Interviewer: The target is tRNA-dihydrouridine synthase from uncultured Campylobacter sp., possibly a single domain: EIKTGERASDALKREVVLYHFSQMLSHYGSHGVAIFRKHLHEYSKGRENAASFREQINHVTTESEMTRLIEKFFS

The starting binder is a nanobody, numbered sequentially: EVQLVESGGGLVQPGGSLRLSCAASGYTSSDYADGWYRQAPGKGREFVAAIFYDGRAVYADSVKGRFTISRDNSKNTVYLQMNSLRAEDTAVYYCAAVRIPDIDEFYWGQGTQVTVSS

A model of the two together, with the target as the first chain:
Amino acid sequence: EIKTGERASDALKREVVLYHFSQMLSHYGSHGVAIFRKHLHEYSKGRENAASFREQINHVTTESEMTRLIEKFFS
Amino acid sequence: EVQLVESGGGLVQPGGSLRLSCAASGYTSSDYADGWYRQAPGKGREFVAAIFYDGRAVYADSVKGRFTISRDNSKNTVYLQMNSLRAEDTAVYYCAAVRIPDIDEFYWGQGTQVTVSS
């Protein structure tokens, strides 16, 4: 069964998540990384491998590593 | 009801320019991100550009420096200015919108054809 446009949509969704992360960093500085974890839990709900993703981000403290995980998970 | 209606596609020579428009209705623009995708014959849809309510824009590498996305919030309209067009830019261009932060809410327009040919 054809799902209209849903797989193609992942790139814009990823950019939304990255945009939200950048806003958190702008507002909270480096503290934004840890604060953003709960937002990522919400974004990841229902997606494949979400539990593994949530485990990974709970240990992340840097902007660069969080960006890498977001890009990989929302690819 | 959310609707996205693209216009401005057409036939243009290599090196030429076109401006696409996406008229959006049925949502509050500050709650959404808008973007453009394109689909060439026989290929999947490819991300082109996105713009956020505060004016921040993101581009695919293949279009950086040639395409500019912009938004007129008073008209709820998103534009894609395409300059220095190449044959490889030939595609159906689709407008898209996604709600922030609830990305489950995603919408597509119907598409507008852009053809770059001598």
């Amino acid at each position: 069964e054809i799902k209209t446009g849903e797989r193609a949509s992942d790139a814009l969704k990823r950019e939304v998540v990255l945009y939200h992360f950048s806003q958190m960093l702008s507002h909270y500085g480096s503290h934004g990384v840890a604060i953003f974890r709960k937002h990522l839990h919400e974004y990841s709900k229902g997606r494949e491998n979400a539990a593994s993703f949530r485990e990974q981000i709970n240990h992340v403290t840097t902007e660069s590593e969080m960006t890498r995980l977001i890009e990989k998970f929302f690819s | 009801e959310v609707q996205l209606v693209e216009s401005g596609g057409g036939l243009v020579q290599p090196g030429g320019s076109l401006r696409l428009s996406c008229a959006a209705s049925g949502y509050t623009s500050s709650d959404y991100a808008d973007g453009w995708y394109r689909q060439a014959p026989g290929k999947g849809r490819e991300f082109v550009a996105a713009i956020f309510y505060d004016g921040r824009a993101v581009y695919a590498d293949s279009v950086k420096g040639r395409f500019t996305i912009s938004r007129d919030n008073s008209k709820n309209t998103v534009y894609l200015q395409m300059n220095s067009l190449r044959a490889e830019d030939t595609a159906v261009y689709y407008c898209a919108a996604v709600r922030i932060p609830d990305i489950d809410e995603f919408y597509w327009g119907q598409g507008t054809q852009v053809t770059v040919s001598s």

Designer: Every structure and binding effect here is predicted from modelled interfaces, not measured.

Interviewer: Does the first round's variant, with binder swaps Phe52Asp, Ile103Thr and Phe106Trp, lose affinity?

Designer: Yes, predicted affinity drops sharply, and no reliable pose emerges. CDR2's Phe52 originally packs against target Glu15, Val16 and Tyr19, while Ile103 and Phe106 in CDR3 share target Lys13. Aspartate beside Glu15 may be repelled, though no swap is isolated.

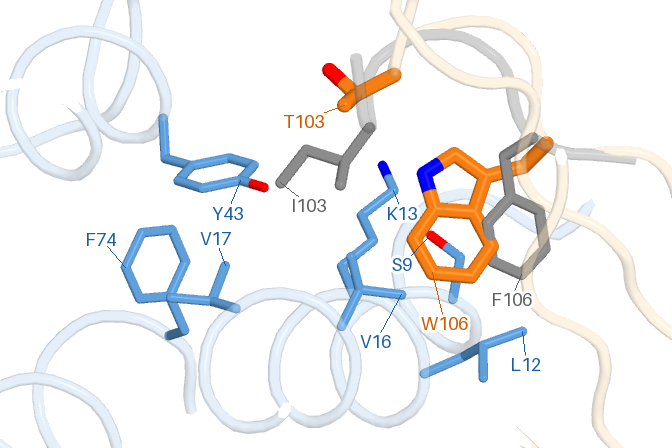
Phe106Trp and Ile103Thr, overlaid on the earlier pose near target Leu12, Lys13 and Tyr43, with old side chains gray, new ones orange and target residues blue. Here and below, any dashes link polar atoms that lie close in one sampled model; the discussion ignores those that don't recur across predictions.

Interviewer: Do Asp34Leu, Arg56Lys and Ile100Leu loosen the hold?

Designer: No, the modelled hold is about the same, so the starting design remains the reference. Lys56 keeps arginine's packing on target Tyr19, Leu100 keeps target Val16 but loses Tyr19, and Leu34 makes no lasting contact. New salt bridges from binder Asp104 to target Lys13 and Arg47 bring no net gain.

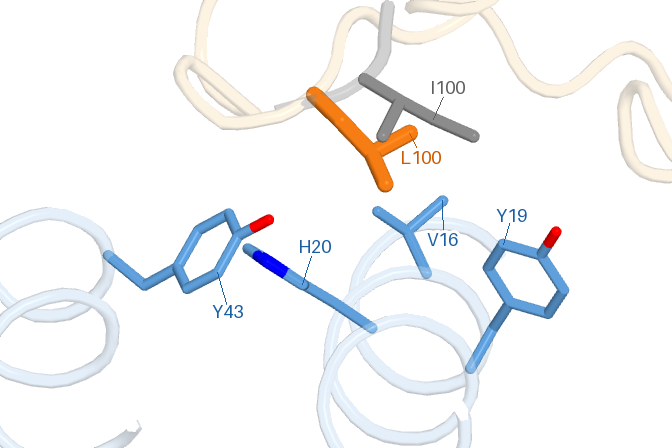
Ile100Leu beside target Val16 and Tyr19.

Interviewer: Do Phe52Ala, Val58Pro and Val98Pro give the target a stronger partner?

Designer: No, a much weaker one is predicted, with no dependable placement. Alanine removes the ring at 52, and the prolines replace valines resting on target Glu15 and Leu12, possibly distorting the binder's strands too.

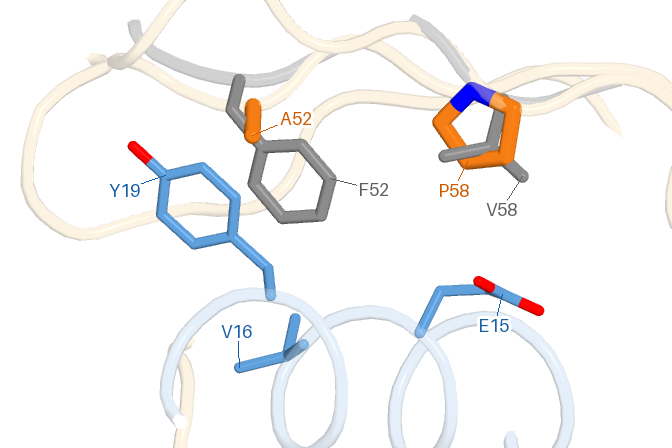
Phe52Ala and Val58Pro, overlaid on the earlier pose near target Glu15, Val16 and Tyr19.

Interviewer: Do Ala33Leu, Asp54Ala and Ile100Tyr cost affinity?

Designer: Yes, computed affinity falls, and the pose is uncertain. Alanine cannot keep Asp54's hydrogen bond to target Tyr19, and the larger residues at 33 and 100 may crowd target Val16.

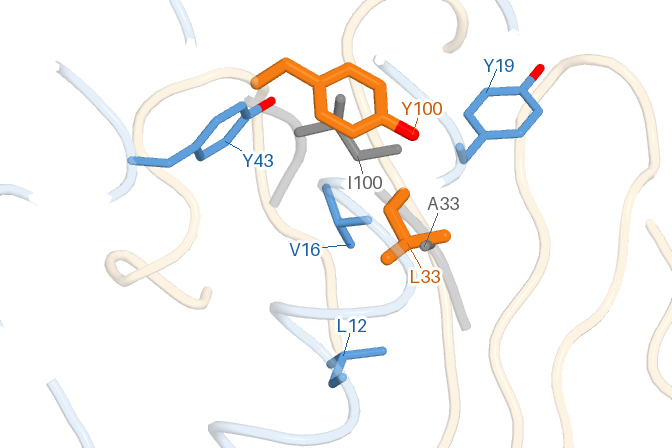
Ile100Tyr and Ala33Leu near target Leu12, Val16 and Tyr19.

Interviewer: Does Pro101Arg weaken the grip?

Designer: No, the predicted grip is firmer, making this the reference. Proline packs on target Tyr43, whereas arginine reaches target His20, and binder Ile100 gains a backbone hydrogen bond to Tyr43. Removing proline's constraint may let CDR3 settle better.

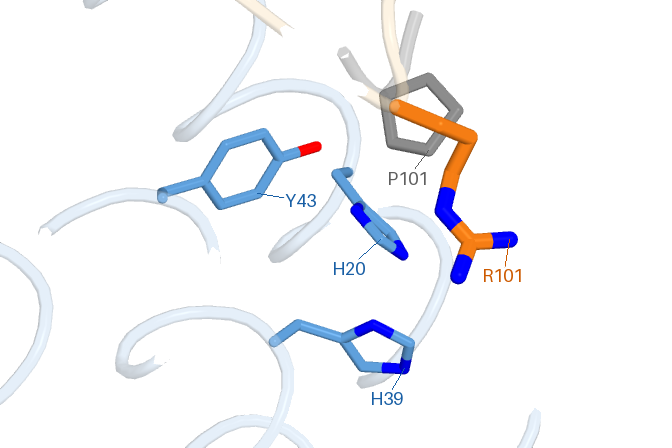
Pro101Arg among target His20, His39 and Tyr43.

Interviewer: Does Phe52Leu make a stronger partner?

Designer: No, a weaker one is expected. Phenylalanine spans target Glu15, Val16 and Tyr19, but leucine reaches only Tyr19. Binder Tyr53 picks up Tyr19, while binder Phe47 loses target Leu12. Hydrophobicity alone seems insufficient without the broad ring.

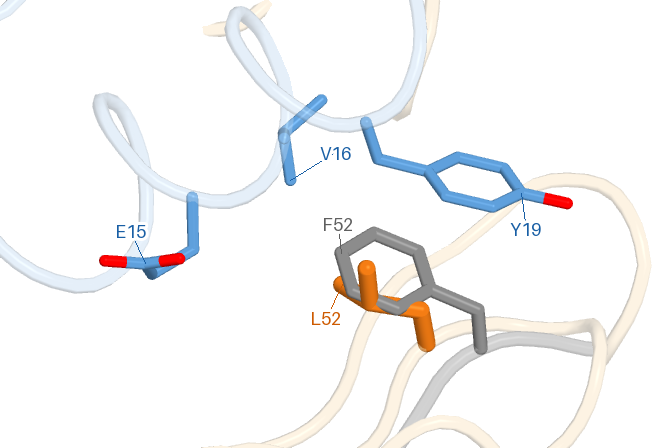
Phe52Leu facing target Glu15, Val16 and Tyr19.

Interviewer: Is affinity lost with Gly35Tyr?

Designer: Yes, the predicted loss is large, and no convincing pose remains. Gly35, in CDR1, just brushes target Leu12, so there is probably no room for a ring between the binder and that helix.

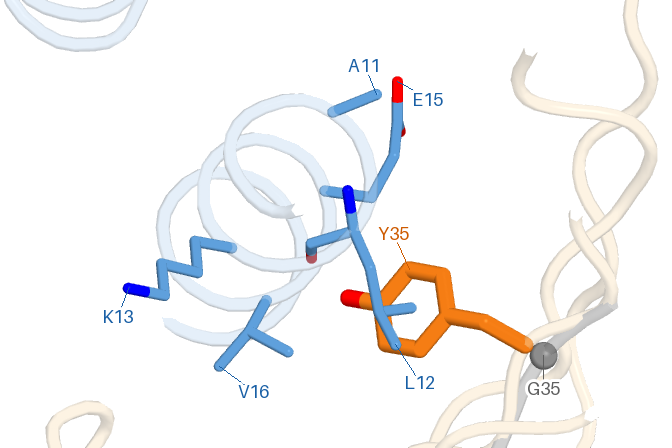
Gly35Tyr, overlaid on the earlier pose near target Ala11, Leu12 and Glu15.

Interviewer: Do Phe52Asp, Arg101Leu and Ile103Phe reduce the hold?

Designer: Yes, the modelled hold is far weaker, with no trustworthy pose. Position 52 again trades its ring for a charge. The other swaps replace Arg101, on target His20, and Ile103, nestled against target Lys13, Val16, Tyr43 and Phe74. Their separate effects are unknown.

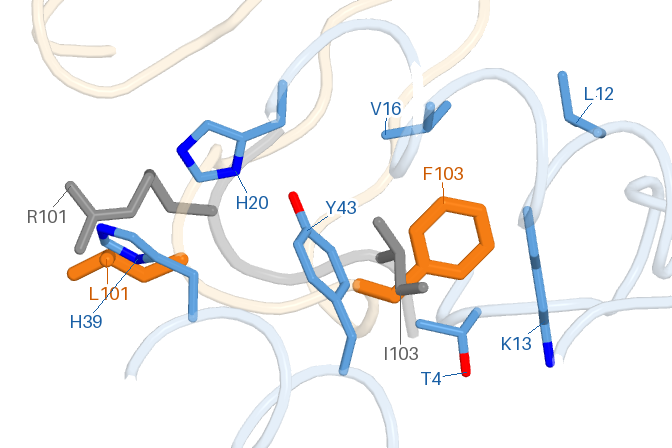
Ile103Phe and Arg101Leu near target Lys13, Val16, His20 and Tyr43.

Interviewer: Does the target get a stronger partner from Val58Thr, Asp102Asn and Ile103Leu?

Designer: Yes, a stronger one is predicted, and it becomes the reference. Threonine keeps valine's packing on target Glu15 and adds a hydrogen bond, plausibly through its hydroxyl; binder Phe47 also gains Glu15. Leu103 gives up target Phe74 but keeps Lys13, Val16 and Tyr43, adding a backbone hydrogen bond to Lys13. Position 102 has no steady contact either way. The credit belongs to the set.

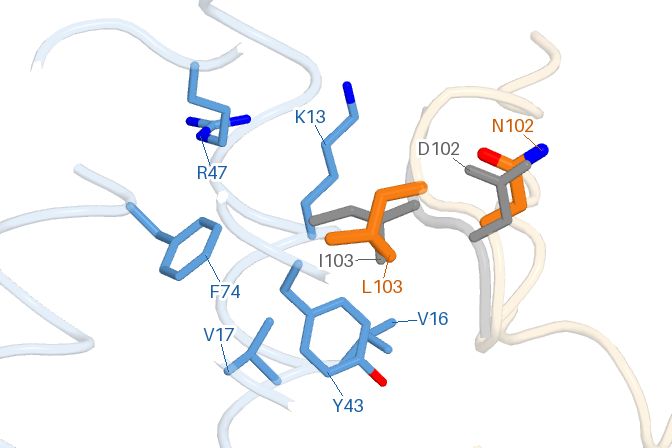
Ile103Leu and Asp102Asn near target Lys13, Val16, Tyr43 and Arg47.

Interviewer: Does the Gly35Ser, Ile100Val and Phe106Gly variant lose affinity?

Designer: Yes, computed affinity falls steeply, and the binder shifts. Glycine abandons Phe106's packing on target Ser9, Leu12 and Lys13, and Ser35 makes no stable contact. Val100 touches target Val16 and Tyr19 but lacks the backbone bond to Tyr43. Hydrogen bonds from binder Tyr37 to target Leu12 and binder Asp54 to Tyr19 also go, suggesting widespread loosening.

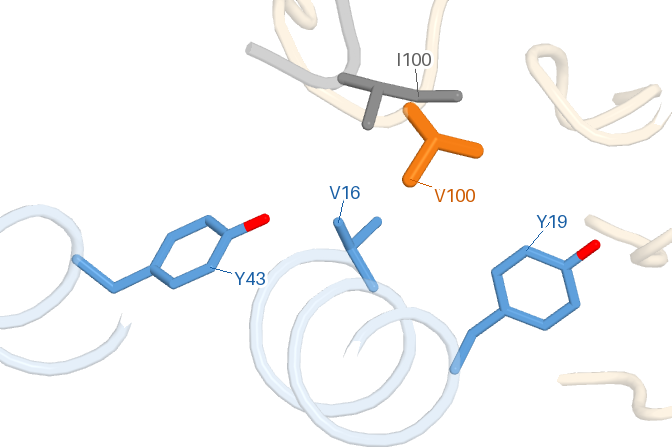
Ile100Val near target Val16, Tyr19 and Tyr43.

Interviewer: Do Val98Ala, Arg99Pro and Phe106Leu loosen the hold?

Designer: Yes, greatly in the prediction, leaving the pose unresolved. Val98 and Phe106 both cover target Leu12, and shrinking them may leave a gap. Arg99 has no regular contact, but proline could reshape CDR3.

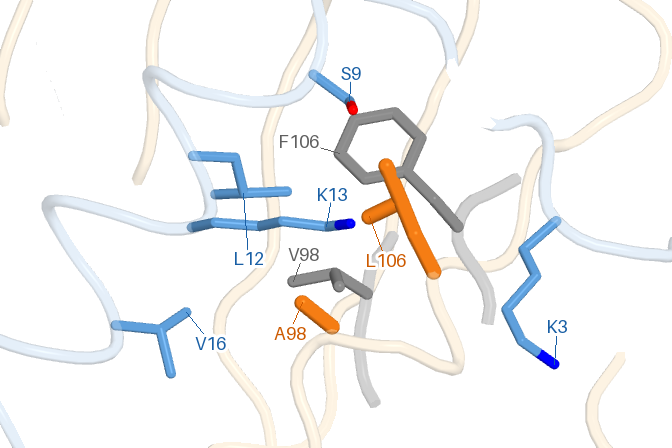
Phe106Leu and Val98Ala around target Ser9, Leu12 and Lys13.

Interviewer: Do Ala33Val, Phe52Met and Arg101Glu yield a stronger partner?

Designer: No, a far weaker one is expected. Val33 packs more fully on target Leu12 and Val16, and Glu101 rests on target His20, which arginine only grazes in this reference. But Met52 misses Val16, and the backbone bonds from binder Ile100 and Leu103 vanish, perhaps outweighing the added packing.

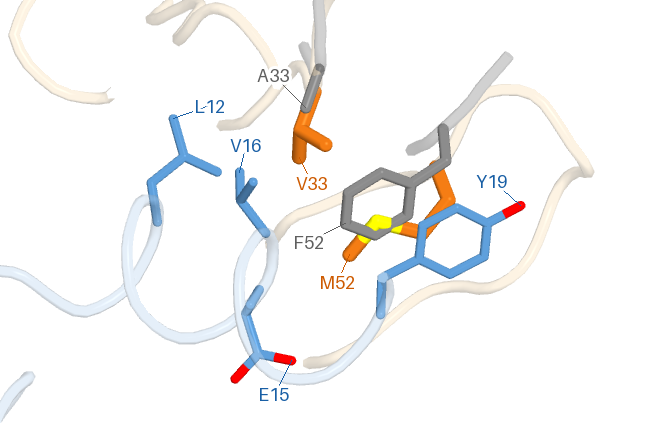
Phe52Met and Ala33Val against target Leu12, Glu15, Val16 and Tyr19.

Interviewer: Does affinity drop with Thr58Val, Arg101Pro and Glu105Asp?

Designer: Yes, predicted affinity drops heavily. Valine cannot hydrogen-bond to target Glu15, binder Phe47 loses target Leu12 and Glu15, and binder Arg56 loses its bond to target Ser22. Pro101 makes a backbone bond to target Tyr43, and position 105 stays without steady contact. Undoing two accepted swaps plausibly explains the decline.

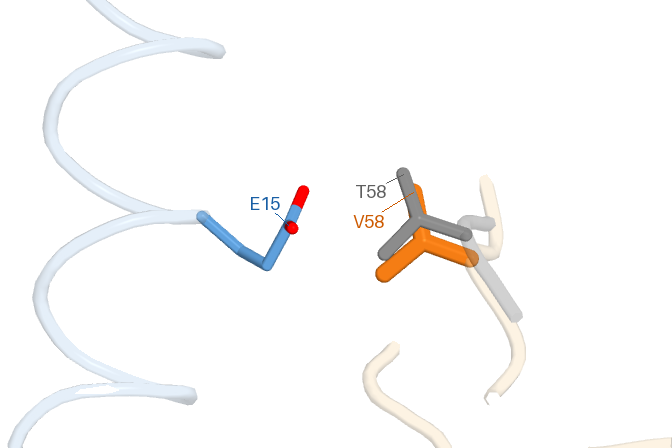
Thr58Val beside target Glu15.

Interviewer: Do Arg56Ser, Ile100Leu and Leu103Gly weaken the grip?

Designer: Yes, the modelled grip is much weaker, in a different pose. Gly103 scarcely reaches target Lys13, and Leu100 takes over its contacts with Lys13, Val16 and Tyr43. Ser56 moves from target Tyr19 and Ser22 to His20 and Q23's side of the helix, bonding with the histidine and packing on the glutamine. The binder may be rearranging to fill the space Leu103 leaves.

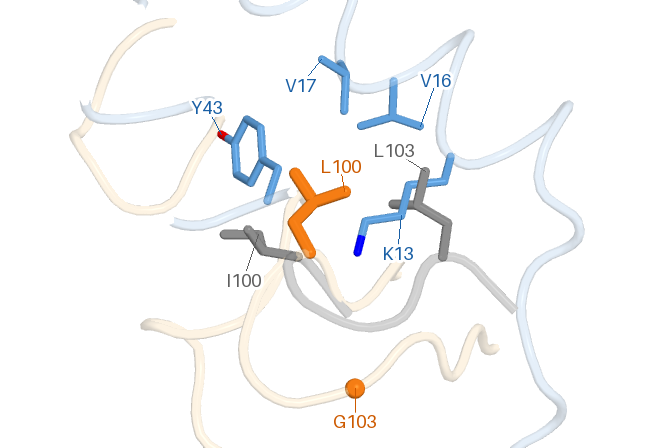
Ile100Leu and Leu103Gly near target Lys13, Val16 and Tyr43, with the old binder overlaid on the new pose.

Interviewer: Do Phe52Leu, Arg56Gln and Leu103Tyr offer a stronger partner?

Designer: No, the predicted partner is far weaker, without a credible pose. Leu52 is already unfavorable alone. Glutamine may not match Arg56's reach to target Ser22, and tyrosine may be too bulky between target Lys13, Val16 and Tyr43.

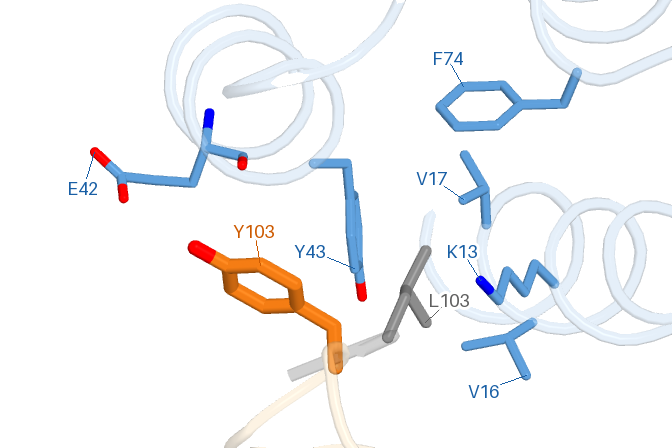
Leu103Tyr, overlaid on the earlier pose near target Lys13, Val16 and Tyr43.

Interviewer: Do Asp34Asn, Arg56Gly and Arg99Asn cost affinity?

Designer: No, computed affinity rises, and this becomes the reference. The contacts don't explain it well. Gly56 gives up the bond to target Ser22 and most packing on Tyr19, position 34 still only skims target Leu12, and 99 still lacks a steady contact. Binder Tyr37 gains target Ala11, while binder Ile100 loses its bond to Tyr43.

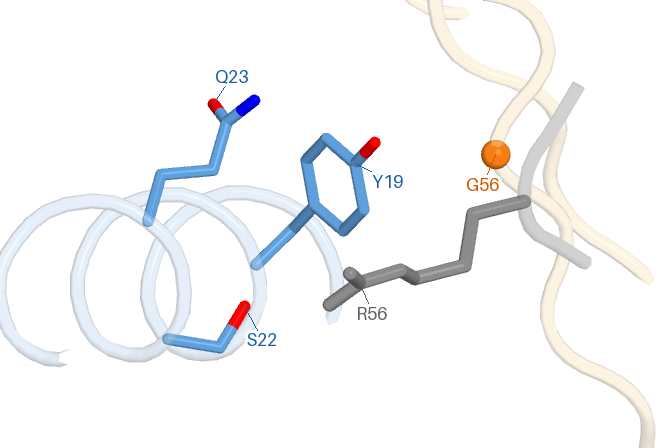
Arg56Gly near target Tyr19, Ser22 and Gln23.

Interviewer: Do Asn34Tyr, Gly56Trp and Thr58His reduce the hold?

Designer: Yes, the predicted hold weakens. Trp56 packs on target Leu18, Tyr19 and Ser22, bonding to the serine; His58 keeps the bond to target Glu15, and Tyr34 hardly meets Leu12. However, binder Phe47 loses target Leu12, while binder Leu103's backbone bond and Phe106's packing to target Lys13 disappear. Bulk at the edge may pull the core out of place.

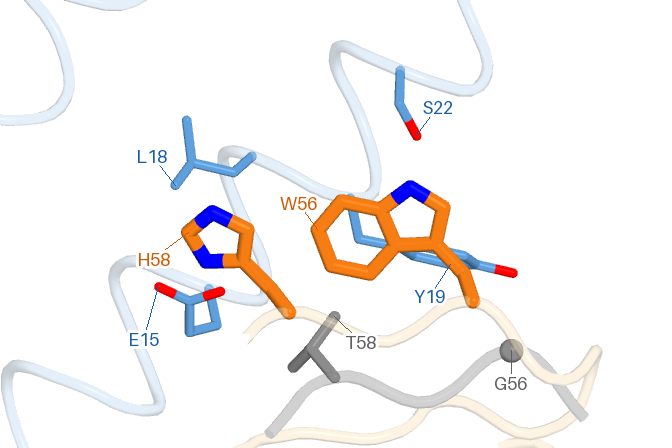
Gly56Trp and Thr58His near target Glu15, Leu18, Tyr19 and Ser22.

Interviewer: Which design comes out best overall?

Designer: The one carrying Asp34Asn, Arg56Gly, Val58Thr, Arg99Asn, Pro101Arg, Asp102Asn and Ile103Leu. It is predicted to bind far better than the start, with moderate confidence in its interface.

Its sequence is: EVQLVESGGGLVQPGGSLRLSCAASGYTSSDYANGWYRQAPGKGREFVAAIFYDGGATYADSVKGRFTISRDNSKNTVYLQMNSLRAEDTAVYYCAAVNIRNLDEFYWGQGTQVTVSS

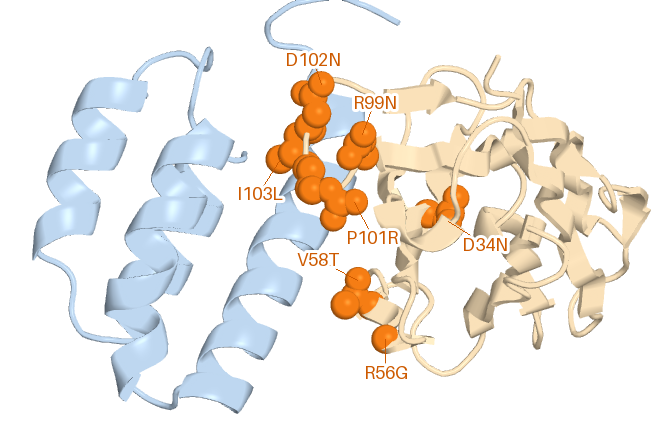
The final complex, with the target pale blue, the binder pale orange and changed side chains as orange spheres.

Interviewer: What does this target want from a binder?

Designer: The predictions favor a close, largely hydrophobic fit along the target's helix from Ala8 to Tyr19. Binder framework residues Tyr37, Phe47 and Trp108 cover its early turns, with Tyr37 bonding to the backbone, although none is varied here. Val98 and Phe106 cover target Leu12. Position 52 appears to need its ring across target Glu15, Val16 and Tyr19, while aliphatic Ile100 meets Val16 and Leu103 fits against Lys13, Val16 and Tyr43.

Around that core, the favored binder has Thr58 hydrogen-bonding to target Glu15, Asp54 to target Tyr19 and Gln23, and arginine rather than proline at 101. The predictions argue against bulk at 35 and against leucine at 52. Less certainly, because those swaps come in groups, they argue against other replacements at 52, shrinking 103 or 106, rings at 103, and extra edge contacts that come at the core's expense.